The target was a DUF6970 domain-containing protein from Bacteroidota, and the sequence used may be just one domain of it. Its binding site combined one face of a helix, the loop following that helix, a strand phenylalanine and a further stretch of loop residues.

Target sequence: MLLLILQSQSCNKERPVRVPGCIQDKIEAIQQFPKYNPPATVRRYLYRNNYVYLFSSDCCDQFNYVYDKNCAIICAPSGGISGKGDGRCSNFFTVATEETLIWQDTR

The binder was a nanobody (VHH) of 120 residues, starting from this sequence: QVQLVESGGGVVQPGRSLRLSCAASGFTFIIAQMGWYRQAPGKQRELVASISVGNGRINYADSVKGRFTISRDNSKNTMYLQMNSLKPEDTAVYYCATLVGGGGGISAYWGQGTQVTVSS

This is the structural model for those sequences.
């Protein structure tokens, strides 16, 4: 009568949200180099029913890009000379929810 | 595709100089952070010098400050490391590296390395 126990572990559905491998790879690449100024951050958002990842850039008018879970670029909602990003998602911060700090460079 | 090709390594006596070059291609050079790293046998790879976006911030390891000078020539997509007053402790494989950011994704790339040996 132990057959029911095998299902209880997989049926819990309590899987912690985890960082996609390619997002973790980007974080590790940043850490192999001198830290950004200001320090780098990665924030997760819920955007159009998908988790997406905003990476802050090193200084100096660079775009801050949002990546999907497969690390394809979606848009830059901020950064650039104007600070308003690349124009592909100007309403990102209005629409996106569930902002979560995933990682911050504390070195 | 990203390529980094180091040159200029060799065997020299203490107190002499070498100049390393790193020819870069396959990415937008002026917006990439570039750096020189070195690895001596049995040690972890360490930062020697870096130059940030657009000839911005320059960093040196304390052990080389005042002796080594990093520079870049954006018209040739080339980074340099001038190494003066070389010491036996500078013996290592020297790697050119880049962190490509922004629209190119965020990824680290490494060259093959060039050997620098400082010995009597």
């Amino acid at each position: 009568m132990l057959l029911l126990i095998l299902q209880s572990q997989s049926c819990n559905k309590e899987r912690p949200v985890r960082v996609p491998g390619c997002i973790q790879d980007k974080i590790e690449a940043i850490q192999q180099f001198p830290k950004y100024n200001p320090p780098a951050t990665v924030r997760r958002y819920l955007y159009r029913n998908n988790y997406v990842y905003l990476f802050s850039s090193d200084c100096c008018d660079q775009f801050n890009y949002v990546y999907d879970k497969n690390c394809a670029i979606i848009c830059a909602p901020s950064g650039g000379i104007s600070g308003k990003g690349d124009g592909r998602c100007s309403n990102f911060f209005t629409v996106a929810t569930e902002e979560t700090l995933i990682w911050q460079d504390t070195r | 595709q990203v390529q980094l090709v180091e040159s200029g390594g060799g065997v020299v006596q203490p107190g002499r100089s070498l100049r390393l070059s790193c020819a870069a291609s396959g990415f937008t050079f002026i917006i990439a952070q570039m750096g020189w790293y070195r690895q001596a046998p049995g040690k972890q790879r360490e930062l020697v010098a870096s130059i940030s976006v657009g000839n911005g911030r320059i960093n040196y390891a304390d052990s080389v400050k005042g002796r080594f000078t990093i520079s870049r020539d954006n018209s040739k997509n080339t980074m340099y490391l001038q190494m003066n007053s070389l010491k036996p402790e500078d013996t290592a494989v020297y790697y050119c590296a880049t962190l490509v950011g922004g629209g190119g994704g965020i990824s680290a790339y490494w060259g093959q390395g060039t050997q620098v040996t400082v010995s009597s």

Residues are numbered sequentially along each chain, without an antibody numbering scheme. All structures and binding effects here were computed, and none was measured. Each mutant was made from the best design so far, called the reference, and compared with it.

The first mutant changed I to F at position 106, in the binder's CDR3 loop, and its predicted binding placed it far below the reference. The isoleucine had rested against the target's K26 and I30 on the helix and F55 on the strand. With phenylalanine, the complex could not be modelled reliably, perhaps because a rigid ring did not fit that space.

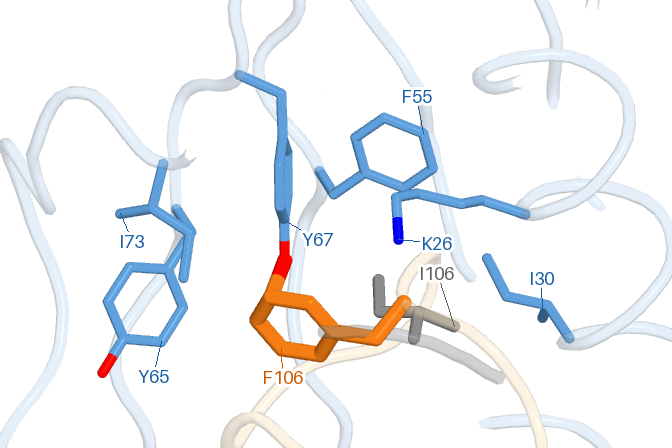
I to F at position 106 near target K26, I30 and F55, with the old side chain gray, the new one orange and target residues blue. Only one of the repeated predictions is pictured each time, with dashes for its possible hydrogen bonds; the discussion ignores those that don't recur across predictions.

After R to Y at position 57, in CDR2, modelled affinity turned out far lower. The arginine had lain against target N37 and formed a salt bridge with target D58. Tyrosine has no positive charge to offer the aspartate, which may explain why no dependable binding arrangement emerged.

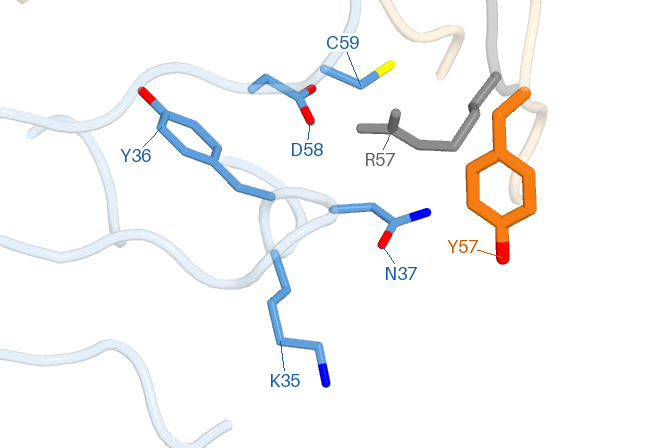
R to Y at position 57, with target residues including N37 and D58.

Predicted affinity for I to W at position 106 went down sharply. The isoleucine's packing against target K26, I30 and F55 gave way to an uncertain complex. Together with the phenylalanine result, this suggested that the spot suited a branched aliphatic side chain better than a large aromatic one.

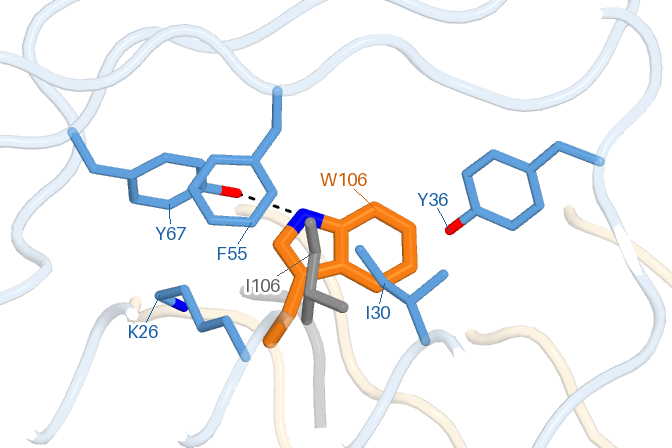
I to W at position 106, among target K26, I30, Y36, F55 and Y67.

The predictions put R to H at position 57 far below the reference, with no trustworthy placement of the binder. Histidine is shorter than arginine and mostly uncharged at neutral pH. Like tyrosine, it probably could not replace the salt bridge to target D58.

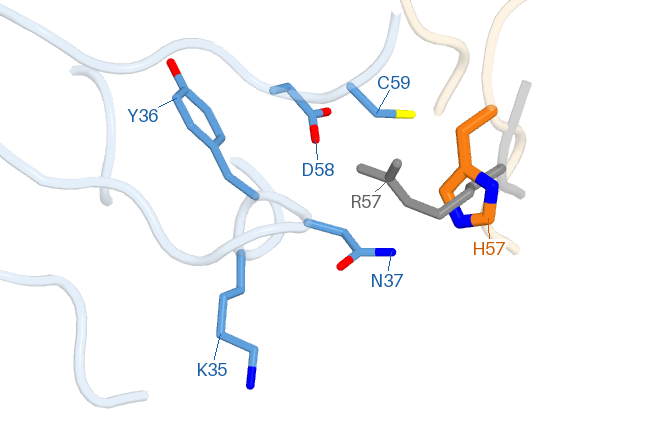
R to H at position 57, beside target K35, Y36, N37, D58 and C59.

Computed affinity following G to I at position 103, in CDR3, was essentially unchanged. The glycine had only grazed target Y65 and I73, and the larger isoleucine did no more. The backbone of binder I106 gained a hydrogen bond to target K26 without evident benefit, and the substitution was not kept.

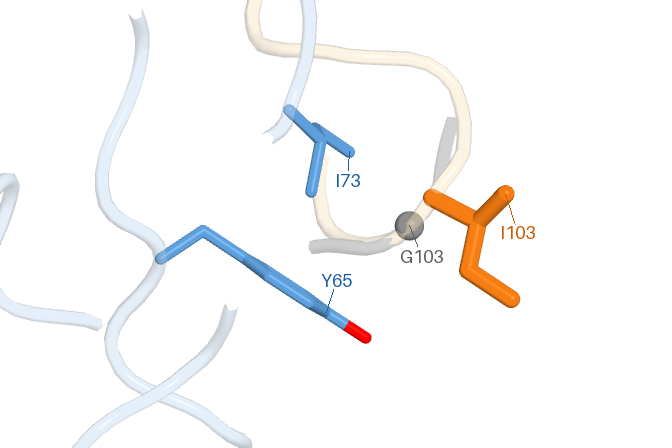
G to I at position 103, with target Y65 and I73.

With S to L at position 107, in CDR3, predicted affinity fell steeply. The serine had made only a glancing contact with target A29, and the leucine mutant had no reliable bound structure. A bulky side chain so near the target helix may have crowded it or disturbed the binder's loop.

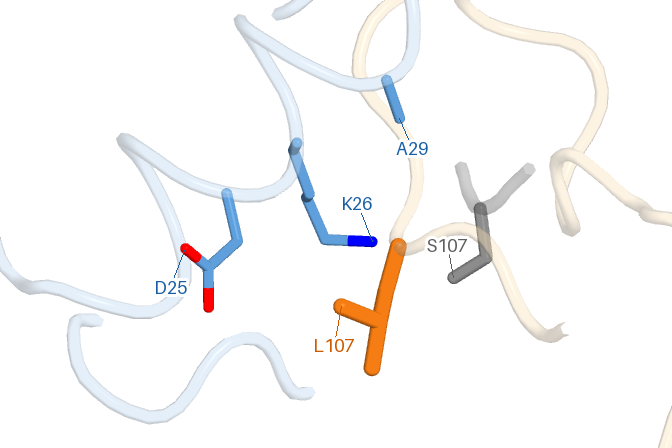
S to L at position 107, near target D25, K26 and A29.

Modelling placed G to Y at position 102, in CDR3, below the reference. The glycine had brushed target Y65, Y67 and I73. A tyrosine could in principle pack against such residues, but the complex was too uncertain to show this. The loop may have needed glycine's small size or flexibility.

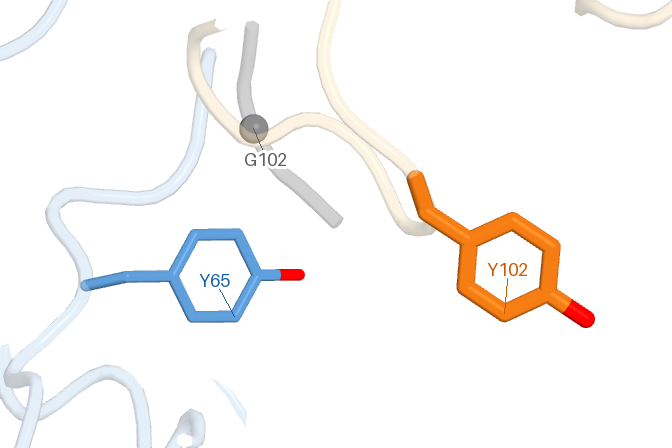
G to Y at position 102, laid onto the earlier design's pose, with target Y65.

Expected affinity after G to I at position 105, also in CDR3, came out lower. The glycine had lightly touched target K26, Y67 and I73, while the mutant could not be positioned with confidence. Isoleucine restricts the backbone much more than glycine does, and it may have strained the loop next to binder I106.

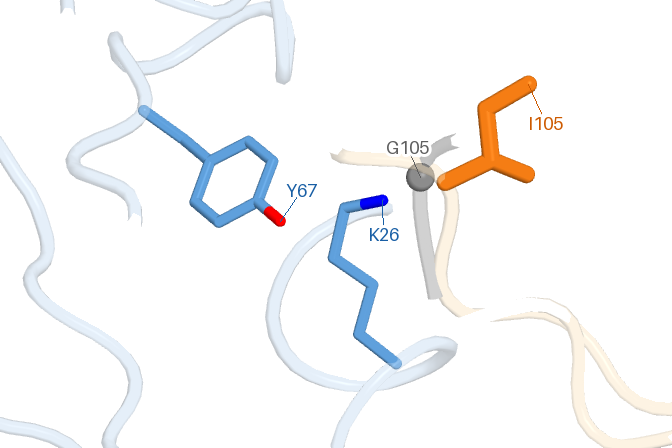
G to I at position 105, with target K26 and Y67.

Predicted affinity for L to F at position 99, in CDR3, dropped a long way. The leucine had nestled against target A29, F33 and Y36, where the helix runs into its loop. Phenylalanine kept the hydrophobic character but gave no convincing complex, which suggested that size and shape mattered here.

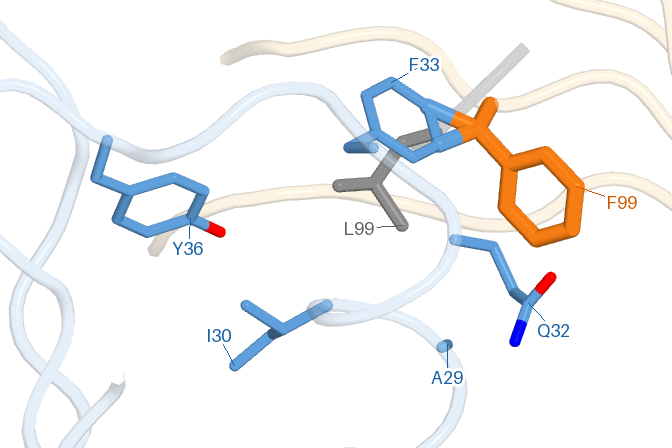
L to F at position 99, among target A29, I30, Q32, F33 and Y36.

The calculations ranked A to I at position 32, in CDR1, above the reference. The alanine had made no consistent contact, whereas the longer isoleucine reached target D58 and packed against it. Binder Q33 also gained a hydrogen bond to the backbone of target P34, and binder N55 settled against target C59. The added bulk plausibly helped seat this side of the interface, and the mutant became the reference.

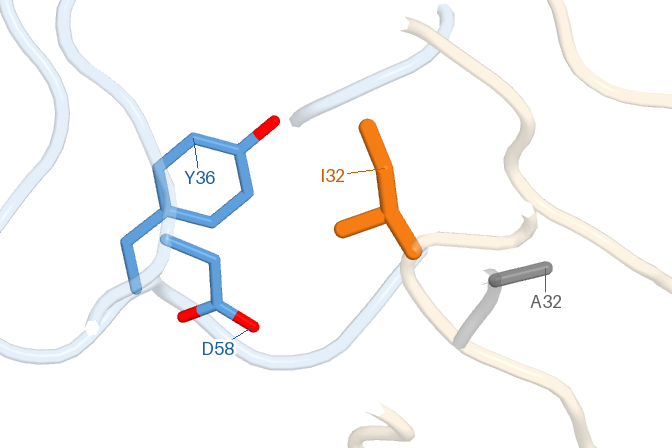
A to I at position 32, with target Y36 and D58.

Modelled affinity following S to G at position 107 turned out higher. Glycine skimmed target A29 just as serine had, but the backbone of neighboring binder I106 gained hydrogen bonds to target K26 and Y67. Removing the side chain may have let the loop lie closer, a reading that also fitted the poor result with leucine. This substitution joined I32 in the reference.

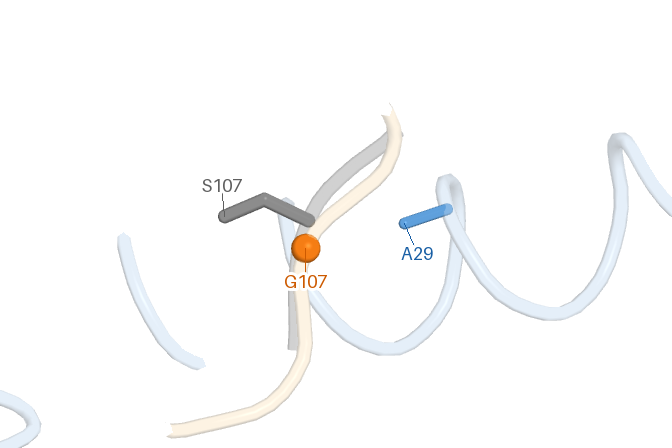
S to G at position 107, beside target A29.

For L to V at position 99, predicted affinity went down heavily. In the reference, the leucine contacted target A29, I30, F33 and Y36, and with valine the binding arrangement became doubtful. Valine was probably too short to span this patch, just as phenylalanine had probably been too bulky.

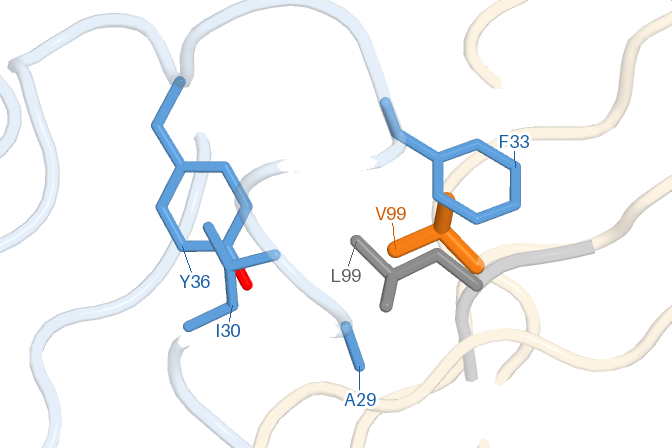
L to V at position 99, laid onto the earlier design's pose, with target A29, I30, F33 and Y36.

In predicted binding, G to N at position 101, in CDR3, stood about level with the reference. The glycine had no lasting contact, while asparagine packed against target Y65. The backbone of binder G104 gained a hydrogen bond to target K26, and binder R57 recovered its salt bridge to target D58, which had lapsed in the reference. These gains left the flat result unexplained, and the glycine stayed.

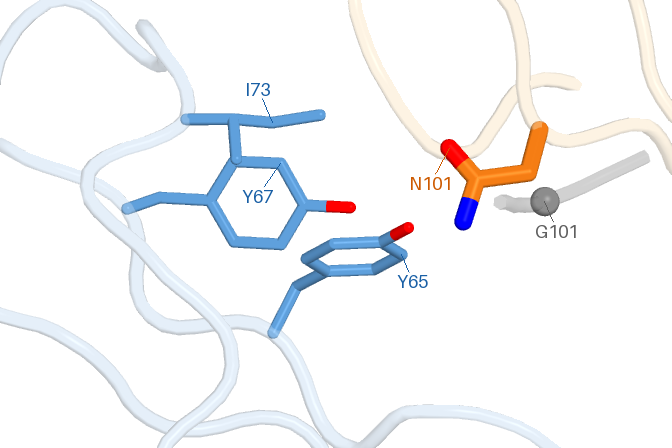
G to N at position 101, with target Y65, Y67 and I73.

Computed affinity after N to D at position 55, in CDR2, was higher. The asparagine by then only grazed target D58 and C59, whereas aspartate packed against C59. Target D58 gained a hydrogen bond from binder Q33 and the salt bridge from binder R57, and binder L47 regained its contact with target P34. An acid is not an obvious choice near another acid, so the benefit may have been indirect, perhaps through the positioning of R57. The substitution was carried forward.

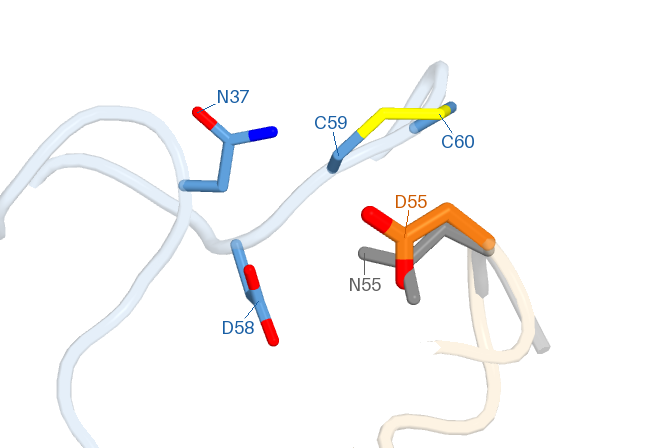
N to D at position 55, near target N37, D58, C59 and C60.

Predicted affinity for A to G at position 97, at the base of CDR3, stayed about the same. The alanine's packing against target F33 dwindled to a faint touch, and binder L47 lost its contact with target P34. Binder W110 came to rest on F33, which may have compensated. The reference kept its alanine.

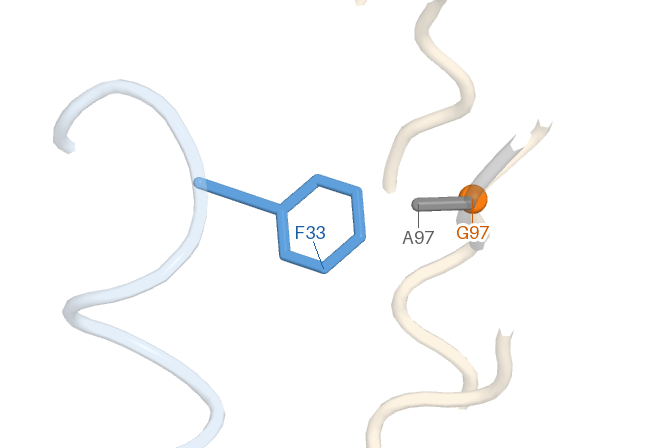
A to G at position 97, with target F33.

Modelling put G to R at position 54, in CDR2, roughly level with the reference. The glycine had scarcely reached target C59 and C60, while arginine lay against target C59 and Q62 and hydrogen-bonded to the backbone of C60. The cost of ordering a long, flexible side chain may have offset those contacts, and the substitution was not retained.

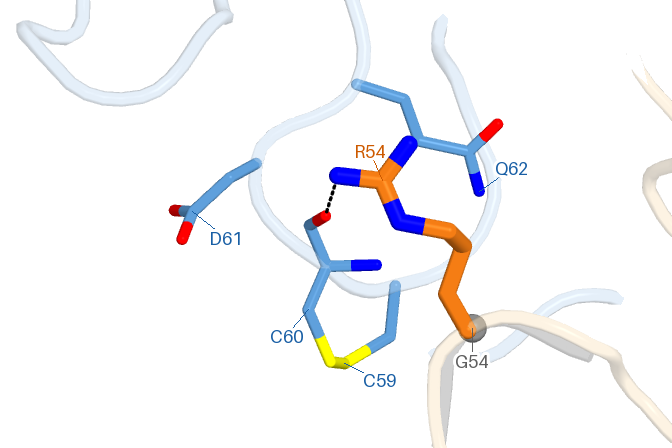
G to R at position 54, beside target C59, C60, D61 and Q62.

Expected affinity following N to R at position 59, in CDR2, was little changed. Both side chains packed against target P34, so the extra length and charge apparently added nothing useful. Binder L47 lost its own contact with that proline, and the reference remained as it was.

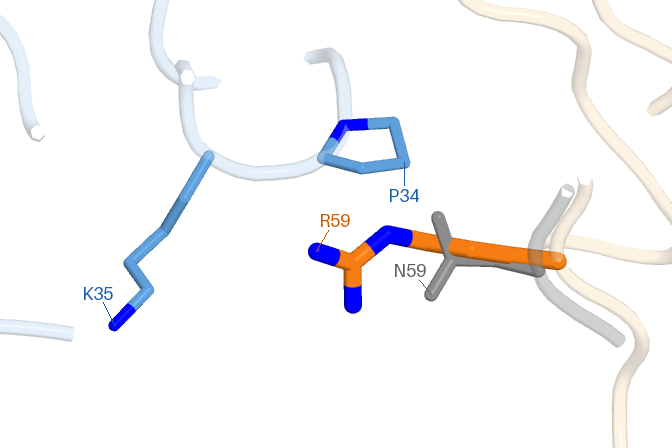
N to R at position 59, with target P34 and K35.

The best design overall combined A to I at position 32, S to G at position 107 and N to D at position 55. Its predicted binding was far better than that of the starting design, and its interface was modelled with confidence.

Final sequence: QVQLVESGGGVVQPGRSLRLSCAASGFTFIIIQMGWYRQAPGKQRELVASISVGDGRINYADSVKGRFTISRDNSKNTMYLQMNSLKPEDTAVYYCATLVGGGGGIGAYWGQGTQVTVSS

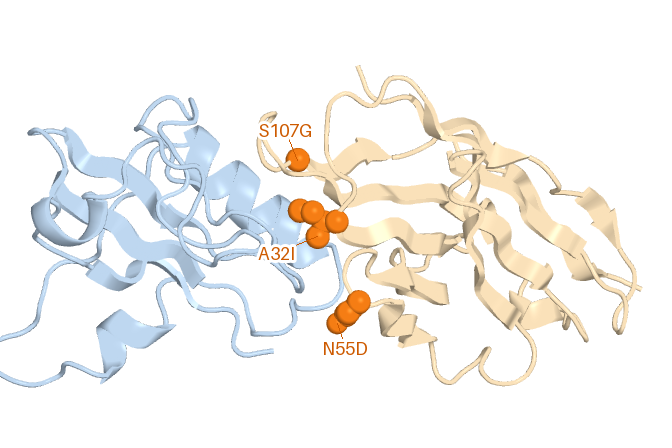
The whole final complex, with the target pale blue, the binder pale orange and side chains that differ from the start as orange spheres.

Against this target, the predictions favored closely fitted aliphatic side chains in CDR3. Binder L99 covered target A29, I30, F33 and Y36, while binder I106 sat against target K26, I30 and F55. Glycine was preferred at binder position 107, where it accompanied backbone hydrogen bonds from I106 to the target. Nearby, the binder's framework residues Y37 and W110 hydrogen-bonded to target Q32, although neither was varied.

Around target D58 and C59, the predictions favored a binder with arginine at 57 for the salt bridge, and isoleucine at 32 and aspartate at 55 for packing, with Q33 supplying hydrogen bonds. They argued against aromatic rings at binder positions 99 and 106, valine at 99, tyrosine or histidine at 57, and bulky side chains at 102, 105 and 107. The substitutions tried at 54, 59, 97, 101 and 103 were tolerated but brought no clear predicted gain, even where they added contacts.